The target is a bacterial sugar phosphate isomerase/epimerase, or possibly one domain of it: MAHGTFGTAINCMDGRAQLPVITWLKEQYGLDYVDMITEAGAAKALLEGTPEQAASVLARVRVSVEKHGSRIVAIVGHDDCAGNPVSEEEHRRHIAASVAVARAWGLPVEVIGLWLGNDWQIECIDA

The starting design is a 69-residue minibinder: QSERRRRRMVRAVIEAVAQGLESNDGASMRKQLRYVIRFLEENVDEEYREEAERVIAELRRRLRELRER

The two are predicted to dock like this:
Amino acid sequence: MAHGTFGTAINCMDGRAQLPVITWLKEQYGLDYVDMITEAGAAKALLEGTPEQAASVLARVRVSVEKHGSRIVAIVGHDDCAGNPVSEEEHRRHIAASVAVARAWGLPVEVIGLWLGNDWQIECIDA
Amino acid sequence: QSERRRRRMVRAVIEAVAQGLESNDGASMRKQLRYVIRFLEENVDEEYREEAERVIAELRRRLRELRER
């Protein structure tokens, strides 16, 4: 049984995008830990990935929710993302669509979208 | 092309609905379903209209069932 409070982030694997997201989620939601589920572009993995890739992401989210008790799932996009090399405006639309994907899973969690800008600050996207 | 990307996003959401899990929190599930319905309504085009309408109808049925409990 895991101790402490956990949240979940579906995040880009880019090393620059780890600590800012972890820190923000811990501060905003009073979490002890954040499970980092990484892909080469989080939104791209959820929207354009193979069925196997989508299933792998969901399986890891289920571990976070079921074993660690996570009740918040963040889907994160960031500026200068090699995995999703589109304009900021388009990337934000991809995050909103990915939030819809995650909400459609029907897990007992809050789902939020986050944008990590070129200043490495977090903005919560209101879809 | 932006229409192709929008269709991919709609398809991804439709597929996620088909894979959806049971929720044990009616209030949380209602919020999630309303968001998904709104997303589909705002983004569907003619290519996916019929499929999206069927999915929306199913989600609205689920939403009504949750409100009645």
């Amino acid at each position: 049984m895991a101790h402490g409070t956990f949240g979940t982030a579906i995040n880009c694997m880019d090393g620059r995008a780890q600590l800012p997201v972890i820190t923000w989620l811990k501060e905003q939601y009073g979490l002890d830990y954040v499970d980092m589920i990484t892909e080469a572009g989080a939104a791209k993995a959820l929207l354009e990935g193979t069925p196997e890739q989508a299933a792998s992401v969901l399986a890891r989210v289920r571990v976070s929710v079921e074993k660690h008790g996570s009740r918040i799932v963040a889907i994160v996009g960031h500026d200068d993302c090699a995995g999703n090399p589109v304009s900021e405006e388009e990337h934000r639309r991809h995050i909103a669509a990915s939030v819809a994907v995650a909400r459609a899973w029907g897990l007992p969690v809050e789902v939020i979208g986050l944008w990590l800008g070129n200043d490495w600050q977090i903005e919560c996207i209101d879809a | 092309q932006s229409e192709r990307r929008r269709r991919r996003m709609v398809r991804a959401v439709i597929e996620a609905v088909a894979q959806g899990l049971e929720s044990n929190d009616g209030a949380s599930m209602r919020k999630q379903l309303r968001y998904v319905i709104r997303f589909l309504e705002e983004n569907v085009d003619e290519e996916y209209r019929e499929e999206a309408e069927r999915v929306i109808a199913e989600l609205r049925r689920r939403l009504r069932e949750l409100r009645e409990r």

The site centres on an alanine-rich target helix, running from about Glu90 to Trp105, and the loop that follows it. The binder's first helix lies against this helix and against target Leu47 and Glu48, while its second extends to the loop. All structures and binding effects described here are computed, and no binder has been made or tested. Each mutant is compared with the baseline, the best design up to that point.

## Mutant 1

Binder Lys31 to Asp is paired with Tyr35 to Trp. Lys31 forms a salt bridge with target Glu110 but lies near the like-charged Arg103. Tyr35 hydrogen-bonds to the target's Ala96 backbone and rests against Val99, Ala100, Arg103 and Ala127. Predicted binding goes down against the baseline. No reliable pose emerges, and either the charge reversal or the larger ring could be responsible.

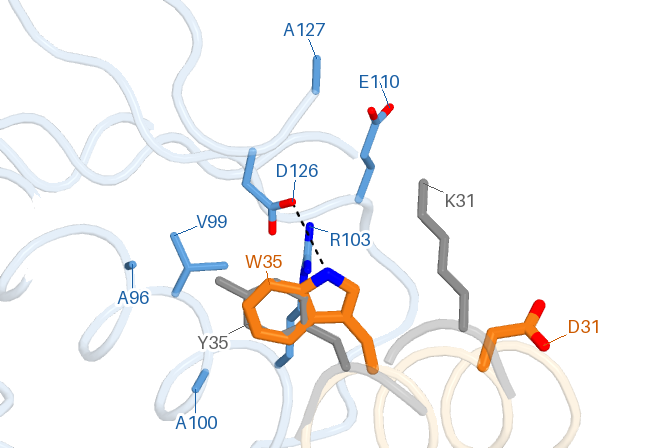
Lys31 to Asp and Tyr35 to Trp near target Ala96, Arg103 and Glu110, with old side chains gray, new ones orange and target residues blue. Dashes in these pictures mark polar contacts in a single prediction; the description keeps to bonds found in a majority of the models.

## Mutant 2

Val36 to Phe enlarges a binder residue that touches target Arg103 and Ala104. Grafting it onto the baseline greatly loosens the modelled grip. The binder cannot be placed with confidence, perhaps because a ring does not fit between such closely apposed helices.

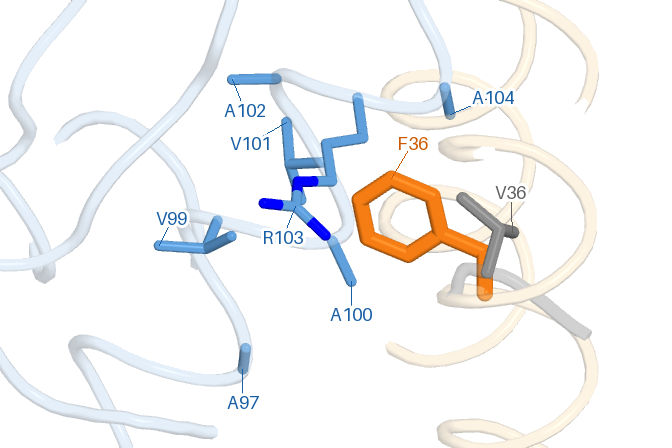
Val36 to Phe, laid onto the earlier pose, beside target Ala100, Arg103 and Ala104.

## Mutant 3

Phe39 to Tyr adds a hydroxyl to the binder ring covering target Ala97 and Ala100. Predicted affinity falls sharply, and the pose becomes uncertain. These alanine side chains offer no hydrogen-bonding partner, so burying a hydroxyl here is probably costly.

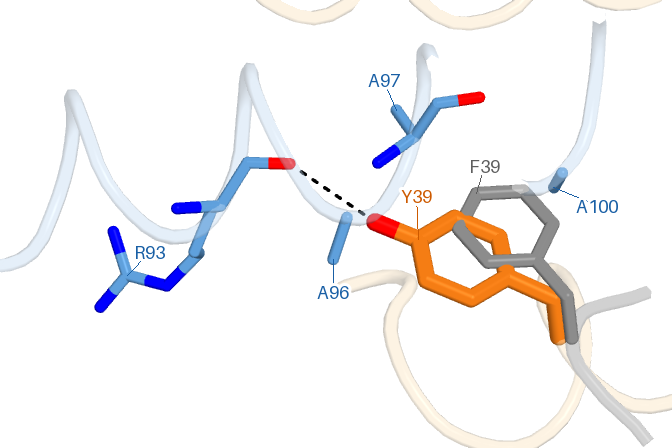
Phe39 to Tyr near target Arg93, Ala96, Ala97 and Ala100.

## Mutant 4

Phe39 to Leu puts an aliphatic binder side chain over the same target alanines. The computed effect is unfavorable for binding, with no dependable pose. Hydrophobicity alone seems insufficient, and leucine may cover this shallow patch less fully than a flat ring.

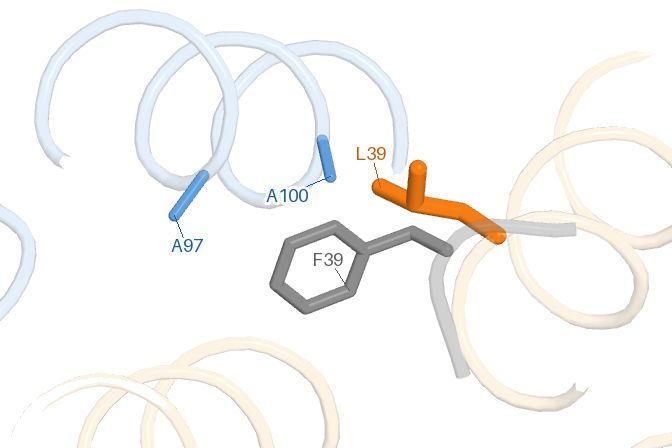
Phe39 to Leu beside target Ala97 and Ala100.

## Mutant 5

Val36 to Arg introduces a long, charged binder residue where valine meets target Arg103 and Ala104. In silico, it should lower affinity greatly. The docking is unresolved. As with phenylalanine, crowding is plausible, here perhaps compounded by repulsion from Arg103.

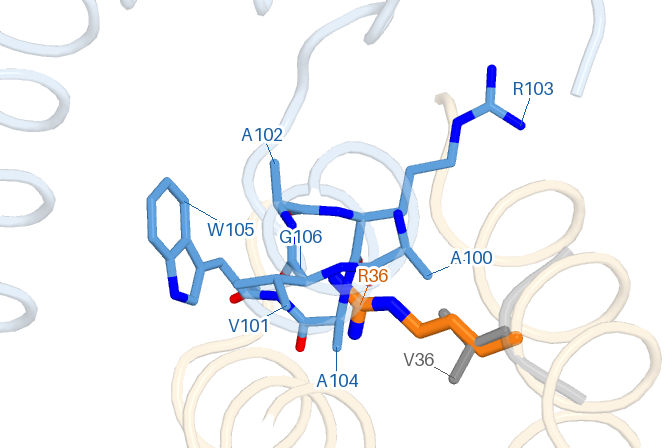
Val36 to Arg, laid onto the earlier pose, near target Arg103 and Ala104.

## Mutant 6

Tyr35 to Ile removes the binder ring that spans target Val99, Ala100, Arg103 and Ala127 and bonds to Ala96. Predicted binding drops below the baseline, and no credible pose remains. Isoleucine likely lacks the necessary reach, and its side chain cannot hydrogen-bond.

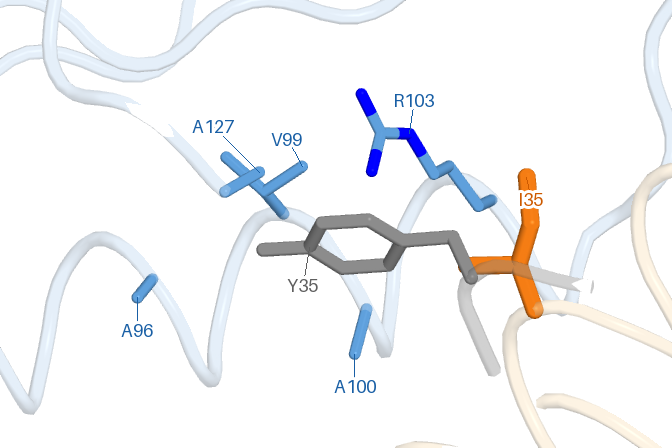
Tyr35 to Ile among target Ala96, Val99, Ala100, Arg103 and Ala127.

## Mutant 7

Ala16 to Met lengthens the binder side chain that sits against target Val101. This loosens the predicted grip and leaves the placement in doubt. The gap may accommodate little more than a methyl group.

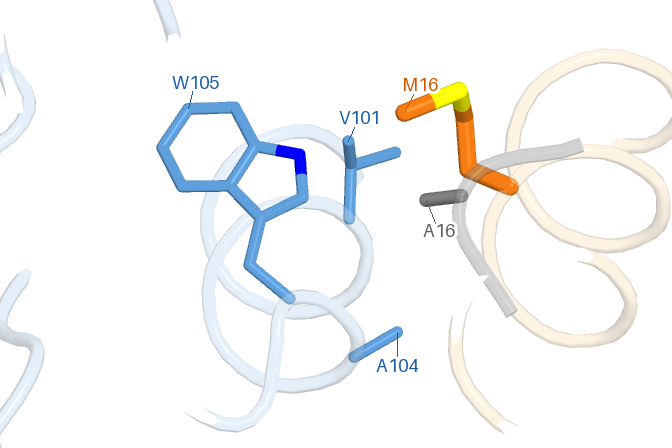
Ala16 to Met near target Val101, Ala104 and Trp105.

## Mutant 8

Binder Tyr35 to Trp now appears alone, replacing the ring that lies on target Val99 and Ala100 and bonds to Ala96. Modelled affinity falls, again without a trustworthy pose. Tryptophan therefore suffices for a loss like that of mutant 1, possibly because its shape and hydrogen-bond donor cannot reproduce tyrosine's geometry.

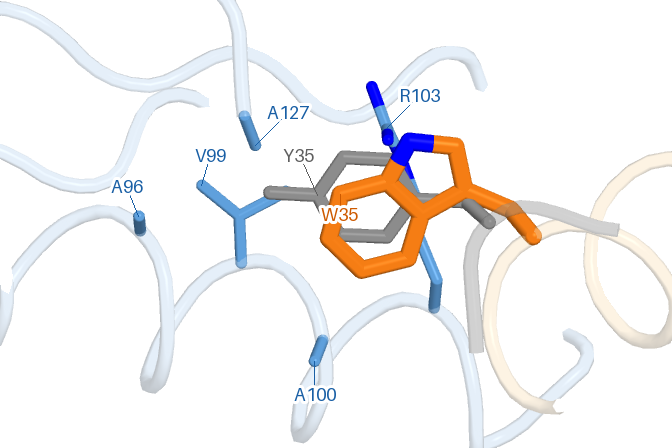
Tyr35 to Trp beside target Ala96, Val99, Ala100, Arg103 and Ala127.

## Mutant 9

Gln32 to Ile alters a binder residue that leans on target Arg103 and hydrogen-bonds to the backbone of Leu107 and Val109. The predicted effect is strongly unfavorable, and no definite pose is found. A nonpolar side chain would presumably leave the loop's backbone groups unpartnered.

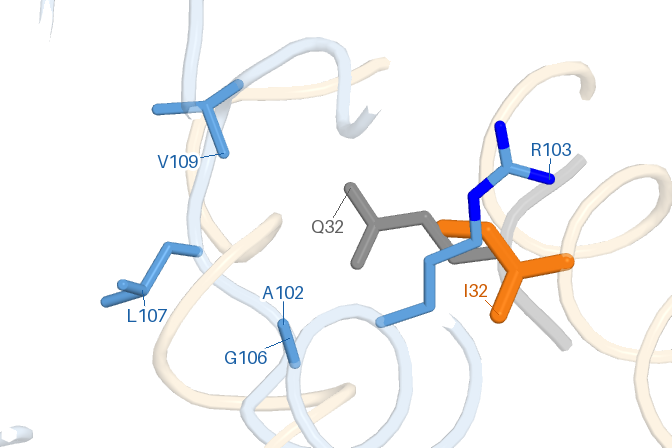
Gln32 to Ile, laid onto the earlier pose, near target Arg103, Leu107 and Val109.

## Mutant 10

Binder Val13 to Asp accompanies Gln32 to Ala. Val13 contacts target Ala100, while Gln32 bonds to the target loop. In silico, the pair should lower affinity substantially. The complex is poorly defined. Burying a charge and losing the amide are both plausible causes, which this mutant cannot separate.

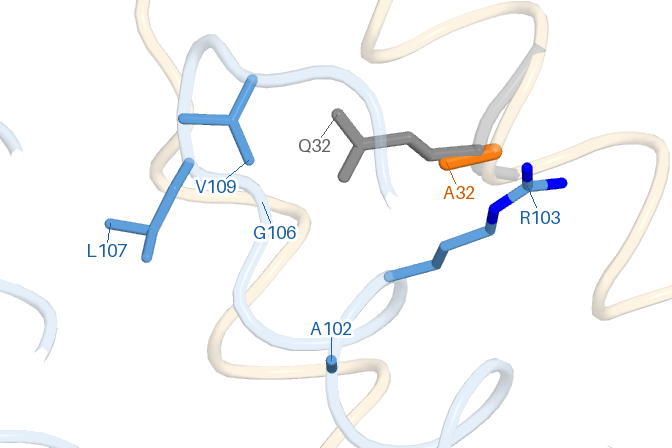
Gln32 to Ala, laid onto the earlier pose, near target Arg103, Leu107 and Val109.

## Mutant 11

Binder Ala12 to Gly is combined with Tyr35 to Ile. Ala12 touches target Leu47, and Tyr35 reaches from target Ala96 to Arg103. Computed binding goes down, with no secure pose. Glycine can destabilize a helix, but the isoleucine causes a comparable loss alone, so glycine's contribution is unknown.

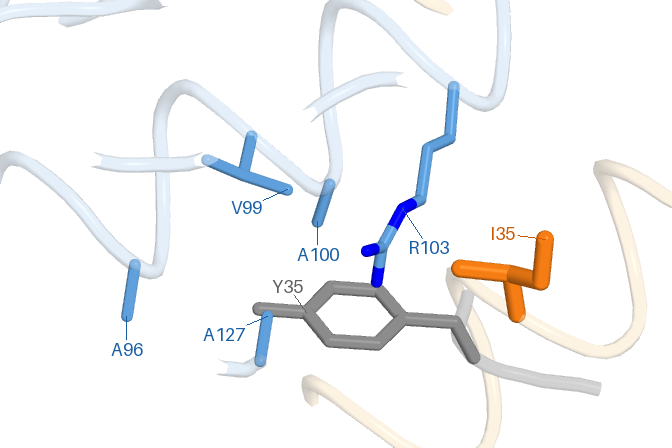
Tyr35 to Ile by target Ala96, Val99, Ala100, Arg103 and Ala127.

## Mutant 12

Ser23 to Gln extends a residue in the binder's first helix that has no steady target contact. Adding it improves the predicted grip, and this mutant becomes the baseline. Gln23 grazes target Arg62, Trp105, Gly106 and Leu107. Its longer reach may help, although such faint contacts explain the gain only partly.

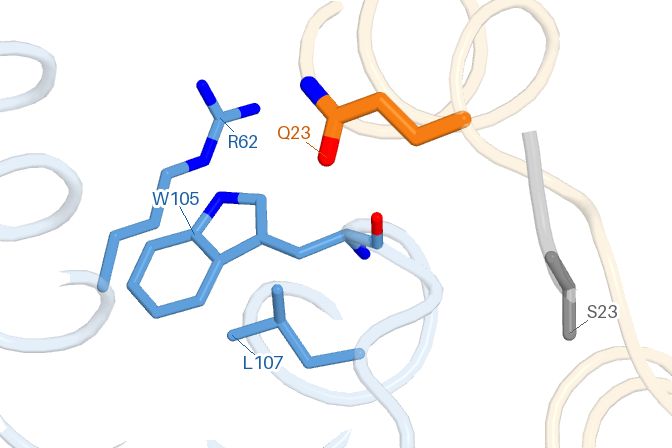
Ser23 to Gln, with the old binder laid onto the new pose, near target Arg62, Trp105 and Leu107.

## Mutant 13

Ala16 to Met, at the binder's contact with target Val101, is repeated in the Gln23 background. Predicted affinity falls steeply, and the pose is unreliable. Losses in both backgrounds support the inference that space here is tight.

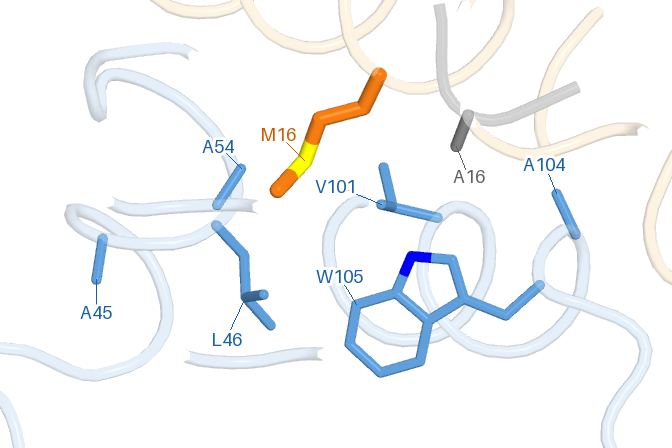
Ala16 to Met near target Leu46, Val101, Ala104 and Trp105.

## Mutant 14

Asn24 to Met changes a binder loop residue that only brushes target Gly106. The computed effect is strongly favorable, and the mutation is carried forward. Met24 settles against target Ala104 and Gly106. A flexible, nonpolar side chain probably covers the end of the target helix better than a short amide.

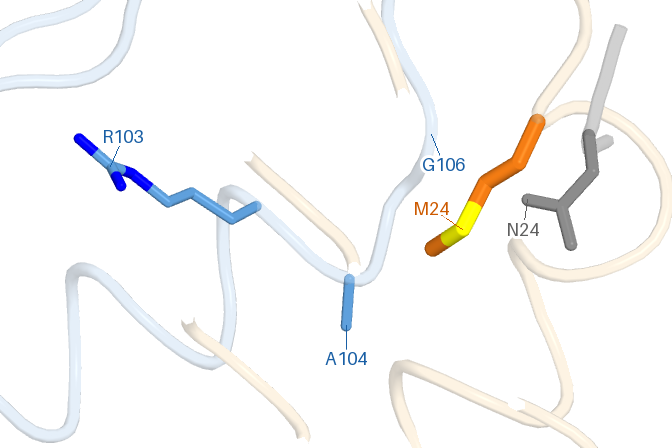
Asn24 to Met beside target Arg103, Ala104 and Gly106.

## Mutant 15

Binder Gln32 to Asn comes with Leu33 to Ile. In the baseline, Gln32 lies against target Arg103 and hydrogen-bonds to it and to the Val109 backbone, whereas Leu33 makes no lasting target contact. In silico, the pair should raise affinity, and both mutations are retained.

Asn32 keeps the Val109 bond and still touches Arg103, though without a hydrogen bond, and Ile33 stays clear of the target. Target Gly106 gains contact with binder Gln23 and loses it with Met24. The preserved amide may be why asparagine is tolerated where isoleucine is not, but neither mutation can be credited alone.

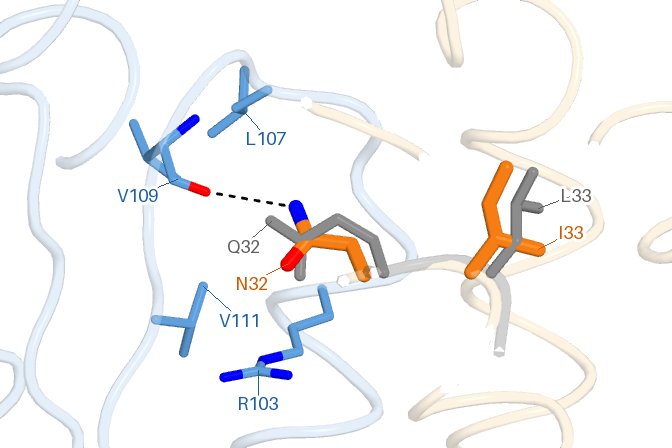
Gln32 to Asn and Leu33 to Ile near target Arg103, Leu107, Val109 and Val111.

## Mutant 16

Binder Arg5 to Asn is joined by Met29 to Gln. Arg5, initially salt-bridged to target Glu90, now only skims Val86, Glu90 and His94. Met29 rests on target Gly106, Leu107 and Pro108. Predicted binding is about flat, so the baseline stands.

Asn5 hydrogen-bonds to target Glu90. Gln29 bonds to the target's Gly106 and Leu107 backbone but loses the Pro108 contact, while binder Asn32 trades its bond to target Val109 for one to Arg103. These gains and losses may cancel.

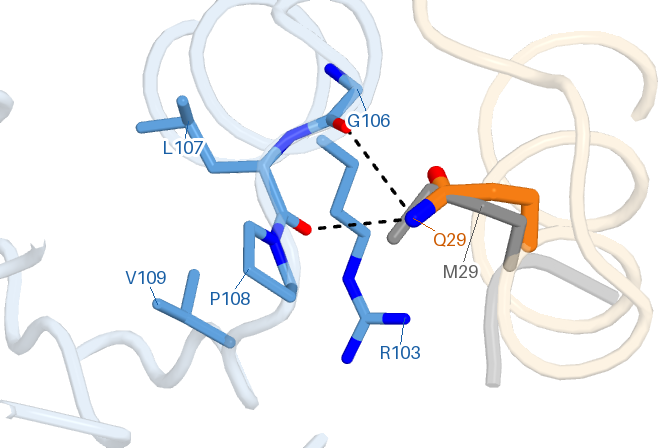
Met29 to Gln beside target Gly106, Leu107 and Pro108.

## Mutant 17

Arg5 to Glu reverses the charge of the binder residue lying loosely by target Val86, Glu90 and His94. The modelled grip improves, and the mutation is kept. Glu5 forms a salt bridge with target Arg93 and both touches and hydrogen-bonds to His94. Binder Gln1 also meets Arg93, while binder Met9 loses contact with target Leu47 and His94. The new polar pairings apparently outweigh those losses and the nearby negative charge of Glu90.

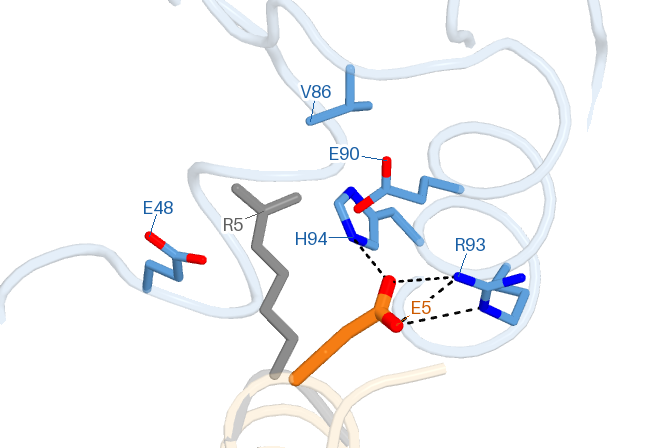
Arg5 to Glu near target Glu90, Arg93 and His94.

## The best design

Mutant 17 is the best overall, carrying Arg5 to Glu, Ser23 to Gln, Asn24 to Met, Gln32 to Asn and Leu33 to Ile. Its interface is modelled with confidence, and its predicted binding is far better than the starting design's.

Its sequence is: QSERERRRMVRAVIEAVAQGLEQMDGASMRKNIRYVIRFLEENVDEEYREEAERVIAELRRRLRELRER

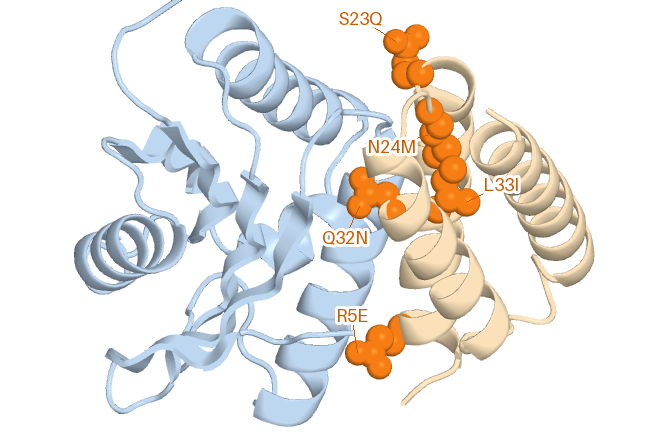
The final complex, with the target pale blue, the binder pale orange and side chains that differ from the start as orange spheres.

The predictions favor a close, nonpolar fit along the target helix: binder Ala16 against Val101, a compact Val36 against Ala100, Arg103 and Ala104, and Phe39 over Ala97 and Ala100. Binder Tyr35 supplies both a broad ring and a hydrogen bond to the target's Ala96 backbone. Binder Met9, Ala12 and Val13 complete this face, and Arg8 pairs with target Glu48, although none is varied alone.

Around this core, the models favor an amide at binder position 32 for the target loop's backbone, glutamine at 23 near target Gly106, methionine at 24 over target Ala104, and glutamate at 5 for target Arg93 and His94. They disfavor bulk at binder positions 16 and 36, a nonpolar residue at 32, and even conservative replacements of Tyr35 or Phe39.